Designing a minibinder against UPF0102 protein HGP29_04905

The target is UPF0102 protein HGP29_04905 from Flammeovirga.

Target sequence: MTSTKTKKQELGVKGEALAIDYLKAKGYEILTQNYRSGRNEIDIICRHLKFLIFIEVKTRSDLLFGTPEEQVTEKQMDNITEAAIDYMDTQDWSFIVRYDIVSVIINSTGNHIQHFEDAF

Starting binder: FAEEYFREFLEEYRSSSKNYVIFRVIPRLAREMLALASSEEELEEAERVIREMYRLLREKIREKRAQ

Folding the sequences together gives this model.
Amino acid sequence: MTSTKTKKQELGVKGEALAIDYLKAKGYEILTQNYRSGRNEIDIICRHLKFLIFIEVKTRSDLLFGTPEEQVTEKQMDNITEAAIDYMDTQDWSFIVRYDIVSVIINSTGNHIQHFEDAF
Amino acid sequence: FAEEYFREFLEEYRSSSKNYVIFRVIPRLAREMLALASSEEELEEAERVIREMYRLLREKIREKRAQ
Repeated sequence: MTSTKTKKQELGVKGEALAIDYLKAKGYEILTQNYRSGRNEIDIICRHLKFLIFIEVKTRSDLLFGTPEEQVTEKQMDNITEAAIDYMDTQDWSFIVRYDIVSVIINSTGNHIQHFEDAF
Repeated sequence: FAEEYFREFLEEYRSSSKNYVIFRVIPRLAREMLALASSEEELEEAERVIREMYRLLREKIREKRAQ
């Protein structure tokens, strides 16, 4: 780990921590964080009911405008899919796979979280 | 019971992107099968078929990765 972090890196760390707390409060079981498979990374992997859920956390310091604000490209989904199948090989089977986005805004008015289920 | 869902999966598996199959097709078929299962035997069959759909897709992705 480098001894130097940018303010953007610190914001991302805070955003992921907030997303974890939010998901736990909704009854999600956190399985792992920052899962790496080759050069691909998934921010949060969790389970809820019959779903194995791959979460991307998007953290910003400005107000969220419109929903959904951010789009997932096919290239980004290729990377997520590759890591997801590698994770599935390391764990007991779950019935249904899901991809979600958790949007976190951290600004002077507070922390604002939106959870987009089935984001792809 | 579950054969028609597996057949539909195979059609999508051949014609659609891996991303669409894993995050849209299989989840839809799984929800439909589980909603229709009316006995423990049908539920077990649905679960086996869902597991097989994911297994085949993962195998296909690994084969492409090796090329």

Every structure and every effect on binding described here is computed, and none has been measured.

1. The first mutant, P27→R/L34→E/S38→E/R58→G on the binder, gives a large predicted gain. In helix 2, P27 only rested against target I96, whereas R27 lies on target V97, pairs with D118 and hydrogen-bonds to the F120 backbone. Binder L34 grazed target I96; E34 lies along F95 and I96 and forms a salt bridge with K50. Position 38 stays off the interface, and G58 gives up the arginine's salt bridge to target D89. The pose shifts, bringing binder Y20 onto target E74. New charge pairing and the removal of a mid-helix proline may both help, though neither is isolated. This becomes the working design.

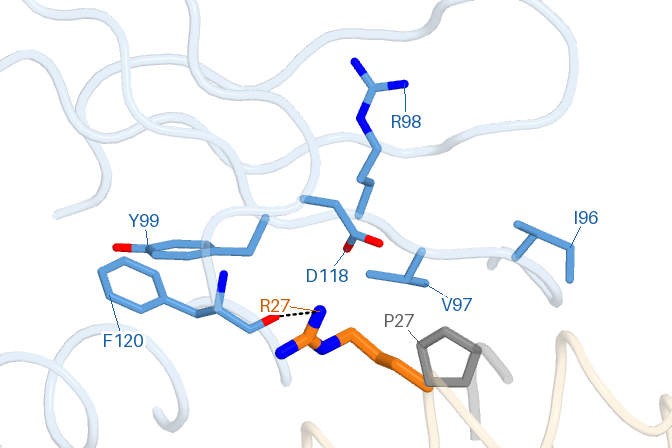
P27→R near target V97, D118 and F120, with the old side chain gray, the new one orange and target residues blue. Dashes in these pictures mark polar contacts in a single prediction; the text follows the consensus of the predictions, so the two can differ.

2. Y20→L/R31→N/I50→G/Y54→W brings a large predicted loss. Binder Y20 hydrogen-bonded to target E74 and lay against M77 and D78; leucine keeps only M77. N31 seems too short for the arginine's bonds to target D118 and the V97 backbone. G50 nearly loses target F95, and W54 leaves target I85 and M88 for W93 and V97. The working design stays.

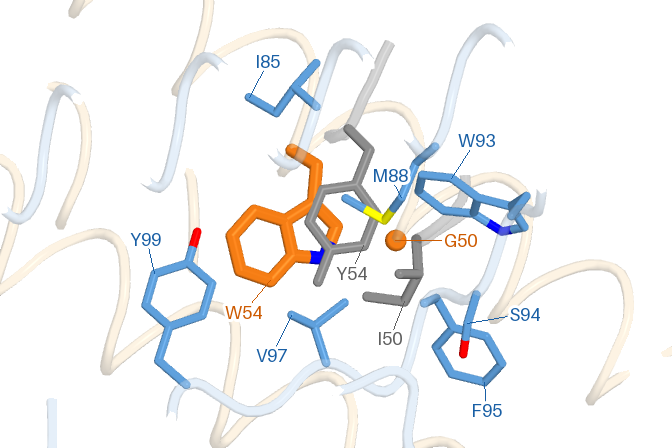
Y54→W and I50→G beside target I85, M88, W93 and F95.

3. With R27→Y/E34→D/A46→F/Y54→V, the predicted loss is large, and the binder cannot be placed reliably. New contacts are therefore unknown. Y27 has no charge to offer target D118, D34 has less reach toward target K50, F46 might crowd target F95, and V54 offers less surface to target I85 and M88. Any of these could contribute.

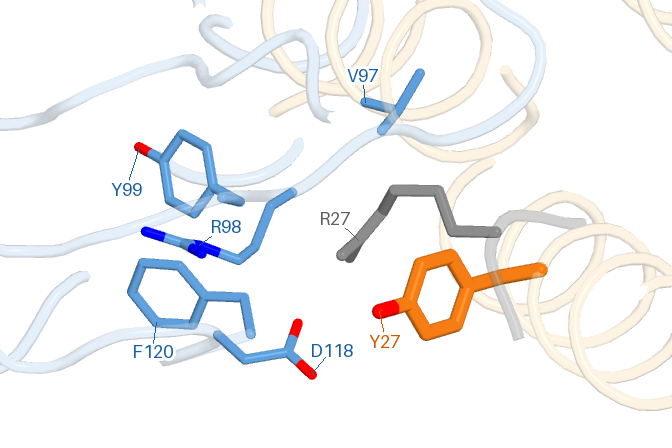
R27→Y laid onto the earlier pose, near target V97, D118 and F120.

4. E47→D/R62→K leaves predicted binding essentially unchanged. Both helix 3 edits preserve charge and role: D47 still touches target F95, and K62 still pairs with target D89. Some nonpolar contacts elsewhere drop out without evident cost. Neither edit is carried forward.

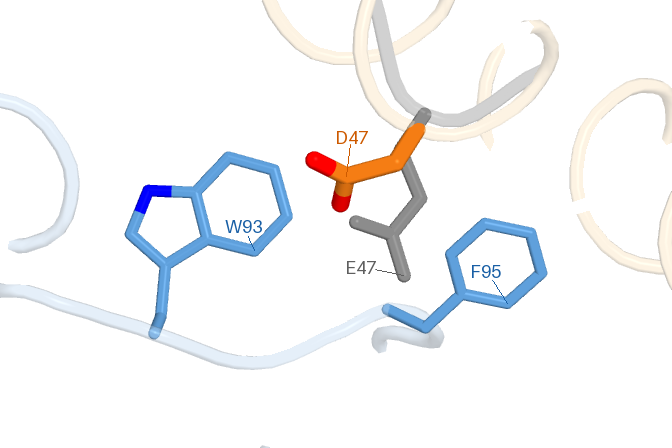
E47→D next to target W93 and F95.

5. A large predicted loss follows N19→W/Y20→L/F23→I/R31→N. Binder N19 made a backbone hydrogen bond to target D78, while W19 only skims that area. L20 again loses target E74, and N31 again loses target D118. The F23 ring covered target T81, A84, I85 and M88; isoleucine reaches Y99 but gives up A84 and M88. Y20→L and R31→N also appeared together in mutant 2, so their effects cannot be separated.

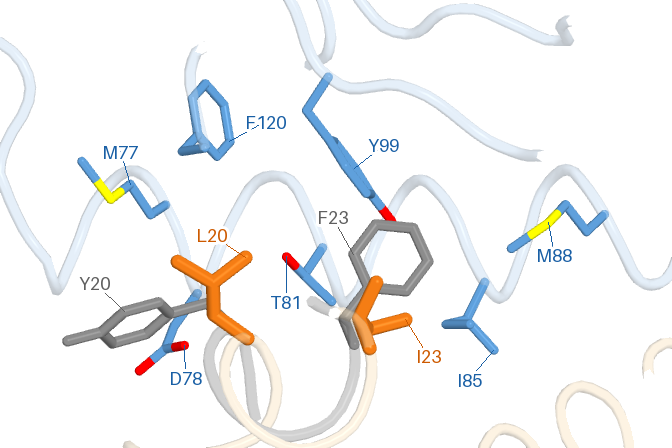
F23→I and Y20→L among target M77, D78, T81, I85 and M88.

6. N19→L/G58→A produces a large predicted loss, with no dependable binding pose. Binder N19 bonded to target D78 through the backbone, which leucine could in principle do too. G58 sat just within reach of target I85, so an added methyl group might crowd it. The old contacts don't settle which edit matters.

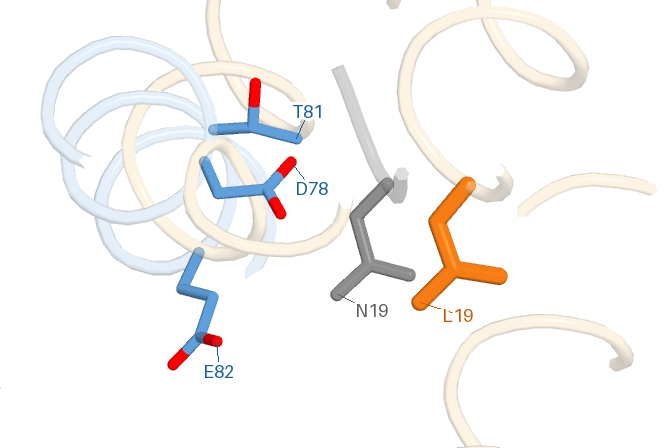
N19→L laid onto the earlier pose, beside target D78, T81 and E82.

7. For E47→F/I61→T, the result is a large predicted loss. Binder E47 touched target F95, but F47 makes no lasting contact. I61 spanned target E82 and I85, and the smaller, more polar threonine keeps only E82. Binder N19 also loses its bond to target D78. Less nonpolar cover for target I85 and F95 is a plausible cause.

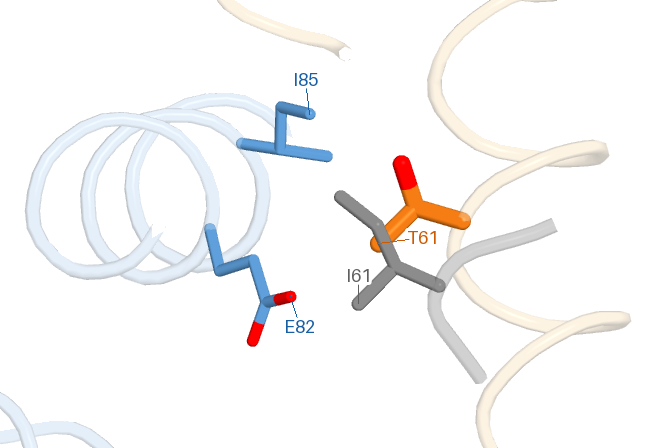
I61→T facing target E82 and I85.

8. A30→V/E34→A/E47→Q/Y54→F comes out as a clear predicted loss. A34 cannot form the glutamate's salt bridge with target K50, and it also leaves F95. Binder position 30 moves from target F95 to I96, and Q47 falls out of contact. F54 keeps the tyrosine's contacts with target I85 and M88, so the changes around K50 and F95 are the likelier explanation.

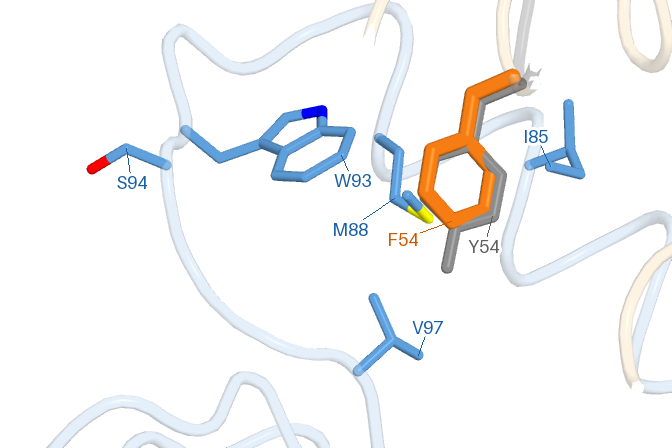
Y54→F near target I85, M88 and W93.

9. Y20→I/F23→Q/R51→I/L57→Y incurs a large predicted loss and leaves the pose uncertain. It removes both aromatic rings at the start of binder helix 2, including the hydroxyl available to target E74, and puts a polar amide where F23 covered a mostly nonpolar patch. It also replaces binder R51, which lay on target W93, and enlarges L57 beside target I85. No single cause can be picked out.

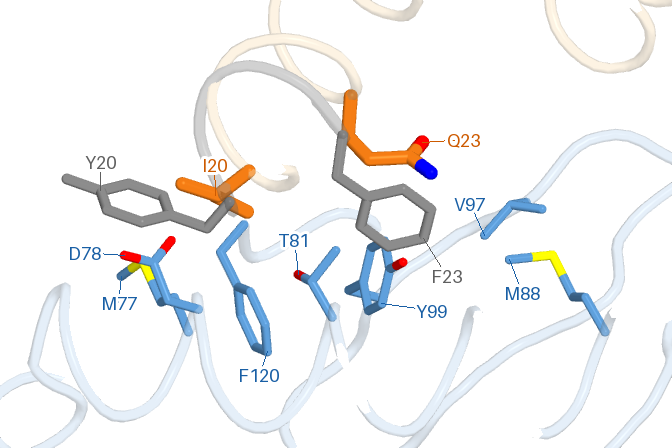
Y20→I and F23→Q with target M77, D78, T81 and M88.

10. The predicted loss for Y20→V/E34→K/I50→L/R51→N is large, again without a trustworthy pose. Valine lacks the tyrosine's reach and hydroxyl for target E74, and K34 would face target K50 with a like charge. The other edits alter side chains that lay against target F95 and W93. Charge repulsion is a reasonable suspect, but is not tested alone.

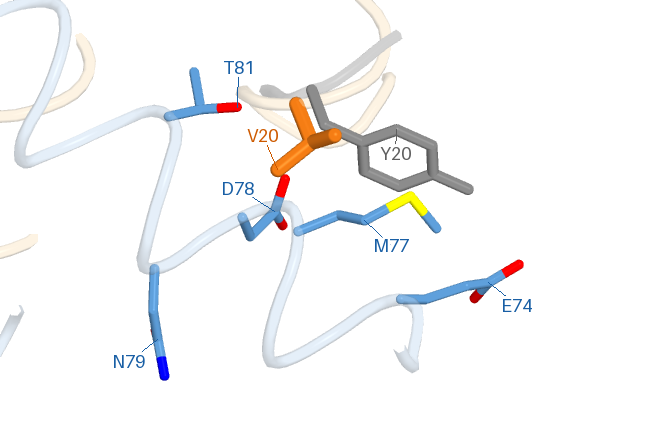
Y20→V laid onto the earlier pose, near target E74, M77 and D78.

11. Y20→M/R31→E/E47→D/I50→D also registers a large predicted loss, and no convincing complex emerges. E31 puts an acid where arginine paired with target D118, D50 puts a charge where isoleucine met target F95, and M20 has no hydroxyl for target E74. E47→D was tolerated in mutant 4, making it the least likely cause.

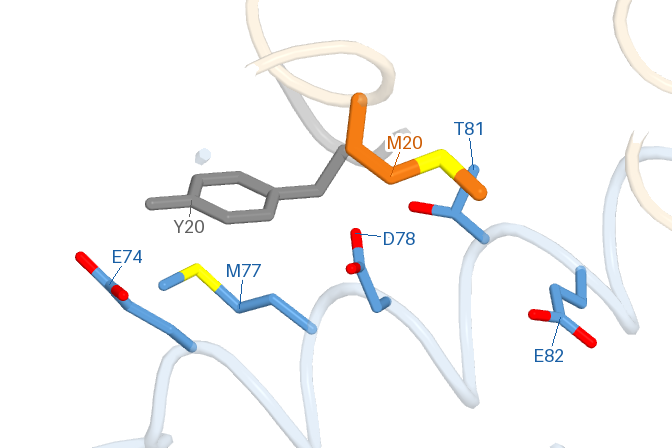
Y20→M laid onto the earlier pose, beside target E74, M77 and D78.

12. K18→R/N19→L yields a clear predicted gain. In the loop before helix 2, binder K18 merely touched target D78; R18 forms a salt bridge with it and also reaches E74. The broad guanidinium group seems well suited to this acidic patch. L19 keeps the backbone hydrogen bond to target D78 and adds contact with E82. Since N19→L is accepted here, either G58→A caused the trouble in mutant 6 or R18 compensates for the leucine. Both edits join the working design.

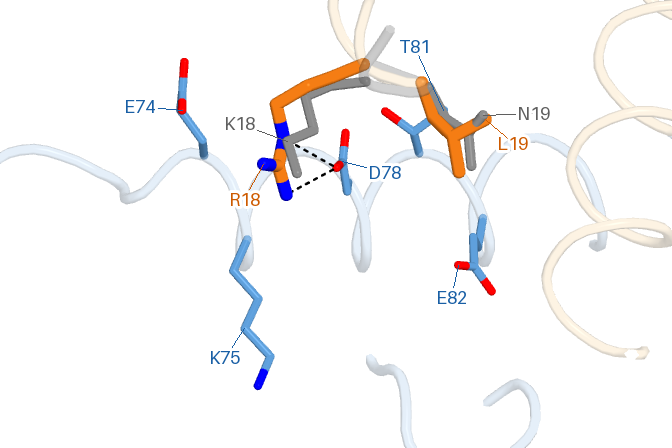
N19→L and K18→R facing target E74, D78 and E82.

13. R18→K/F23→W shows a clear predicted loss. K18 pairs with target E74 and bonds to D78 through the backbone, but the D78 salt bridge is gone. Binder F23 by now sits among target F54, T81, A84, I85 and V97; tryptophan trades I85 for Y99. Binder Y20 also loses some contact with target D78. Either edit could be responsible, and the working design keeps R18 and F23.

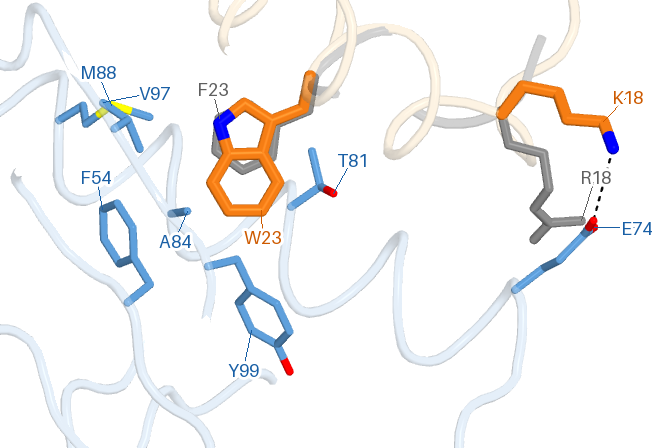
F23→W and R18→K with target F54, E74, T81, A84 and Y99.

14. With A46→K/L57→I, there is a clear predicted loss. Binder A46 fitted against target F95, while the long, charged lysine hardly meets it. I57 still touches target I85, although its branching near the backbone may suit the helix less well than leucine. Binder F23 also exchanges target A84 for M88, which suggests a small change in seating.

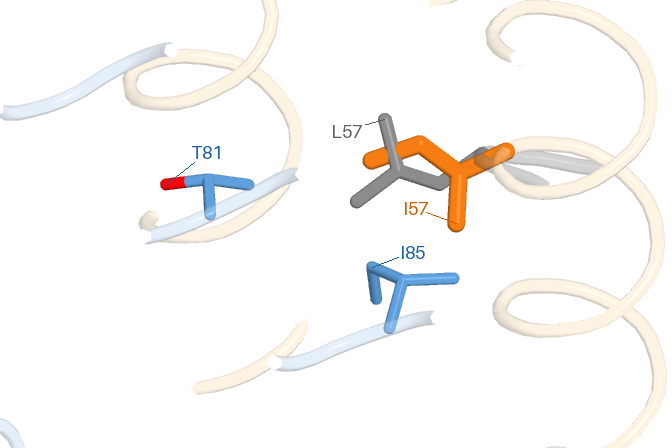
L57→I next to target T81 and I85.

15. E4→P/M33→L causes a large predicted loss. Neither binder position holds a contact with the target before or after, so direct contacts don't explain it. Binder R18 does lose target E74 and D78, including the salt bridge. A proline in helix 1, or different internal packing at position 33, may disturb the fold that presents that loop.

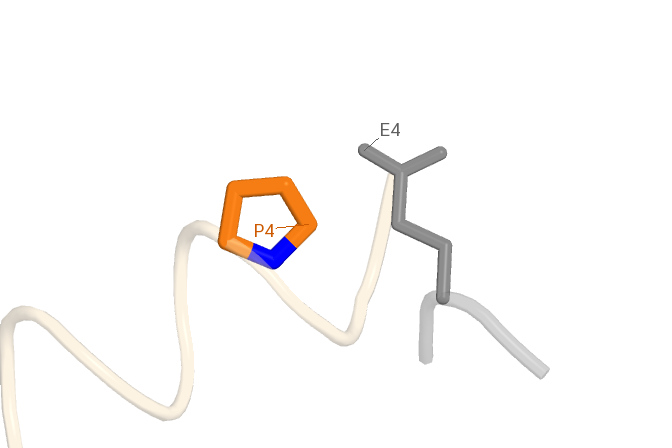
E4→P with the old binder laid onto the new pose and no target residue close enough to draw.

16. S17→D/F23→W amounts to a clear predicted loss. Binder position 17 stays off the target. As in mutant 13, W23 gives up target I85 and gains Y99, this time with F120 as well, and binder Y20 again loses some contact with target D78. The repeat suggests that tryptophan is too bulky here, though D17 also adds negative charge near an acidic patch.

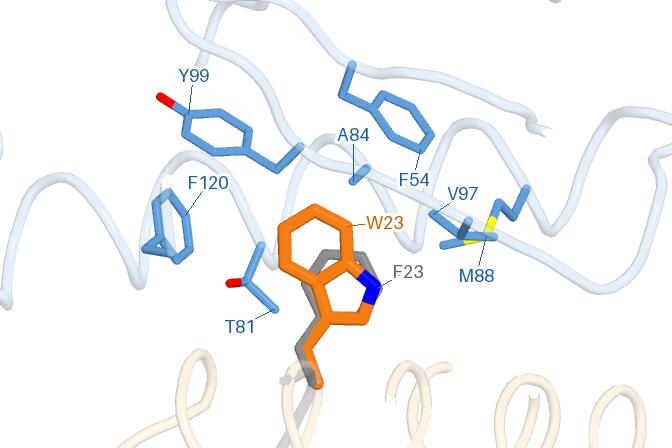
F23→W among target F54, T81, A84, V97, Y99 and F120.

17. A large predicted loss comes with F23→L/R51→E. L23 touches target T81 and Y99 but loses F54, A84, I85 and V97, so it appears to underfill the site. Binder R51 lay against target W93, an arrangement that can favor a cation next to an aromatic ring. E51 leaves that ring and only brushes target S94.

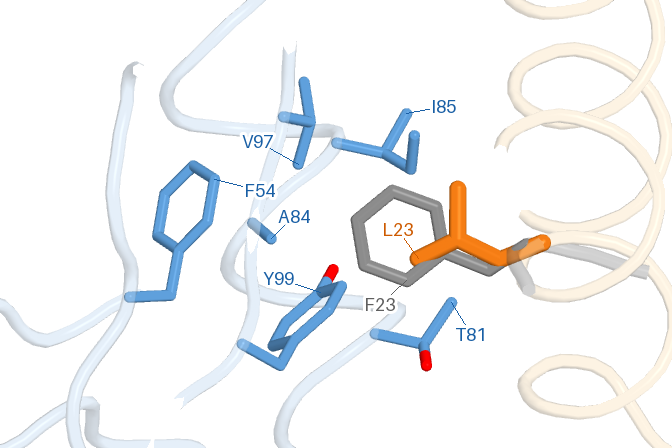
F23→L with target F54, T81, A84, I85 and V97.

18. R18→T/R24→L/R31→A/E47→I leads to a large predicted loss. T18 loses the salt bridge to target D78, and A31 loses the bonds to target D118 and the V97 backbone. Binder Y20 also lets go of target E74. R24 had only a faint contact with target F120, and I47 still touches target F95, so the missing arginines at 18 and 31 probably matter most.

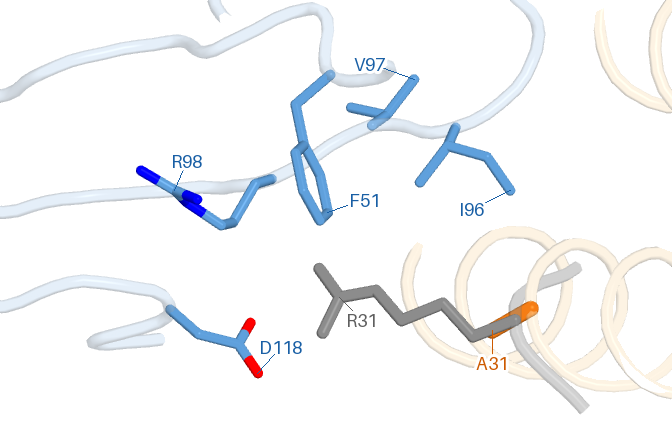
R31→A near target I96, V97 and D118.

19. I61→L/R65→M results in a large predicted loss. At the end of binder helix 3, R65 formed salt bridges with target E82 and D86, which neutral methionine cannot replace. L61 moves off target I85 toward T81. Binder R18 loses target D78 and L19 loses target E82, suggesting that the grip loosens along this whole acidic helix. These edits are not kept.

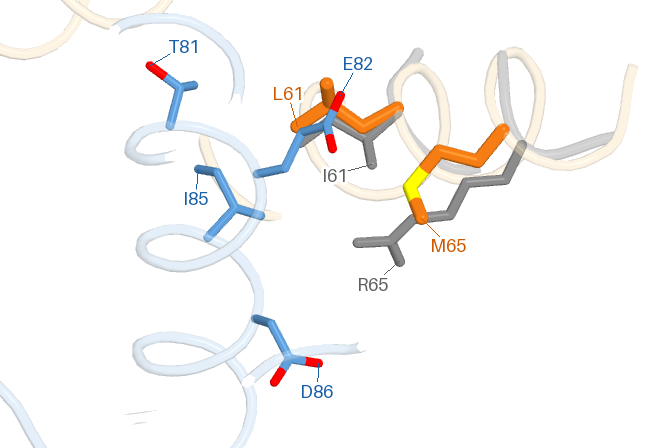
I61→L and R65→M beside target T81, E82, I85 and D86.

The best design overall is mutant 12, which carries K18→R/N19→L/P27→R/L34→E/S38→E/R58→G. It shows a large predicted gain over the start, and its interface is modelled with confidence.

Final binder: FAEEYFREFLEEYRSSSRLYVIFRVIRRLAREMEALAESEEELEEAERVIREMYRLLGEKIREKRAQ

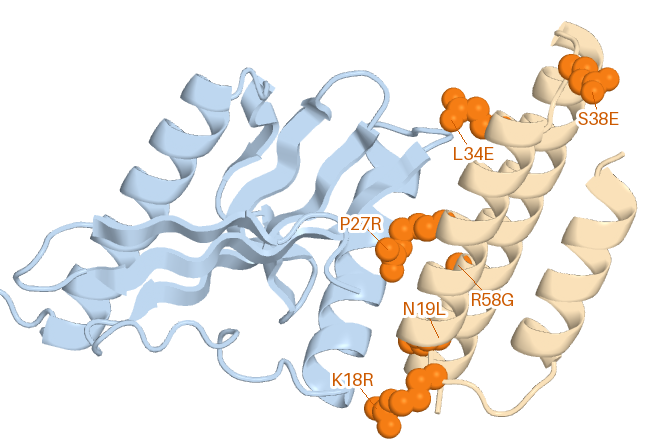
The whole final complex, with the target pale blue, the binder pale orange and side chains that differ from the start as orange spheres.

For this target, the predictions favor a nonpolar center bordered by matched charges, although most positions were only tested in combination. At the center, binder F23 fills the site formed by target F54, T81, A84, I85 and V97; every mutant with a larger, smaller or polar residue there fares worse. Binder Y54, L57 and I61 cover target I85, with Y54 also reaching M88 and W93. Target F95 is met by small A30 and A46, nonpolar I50, and E47, where aspartate is also tolerated.

Around that center, the predictions favor long, positive side chains: binder R18 for target D78, R65 for target E82 and D86, R31 for target D118 and the V97 backbone, R27 for the target F120 backbone, and R51 against target W93. Binder Y20 supplies a ring and a hydroxyl for target E74, M77 and D78, while binder E34 complements target K50.

The changes to avoid, going by the predictions, are neutralizing or reversing those charges, replacing Y20 or F23, adding charge at binder 46 or 50, and putting proline into the helices. Binder position 58 is probably safest left as glycine.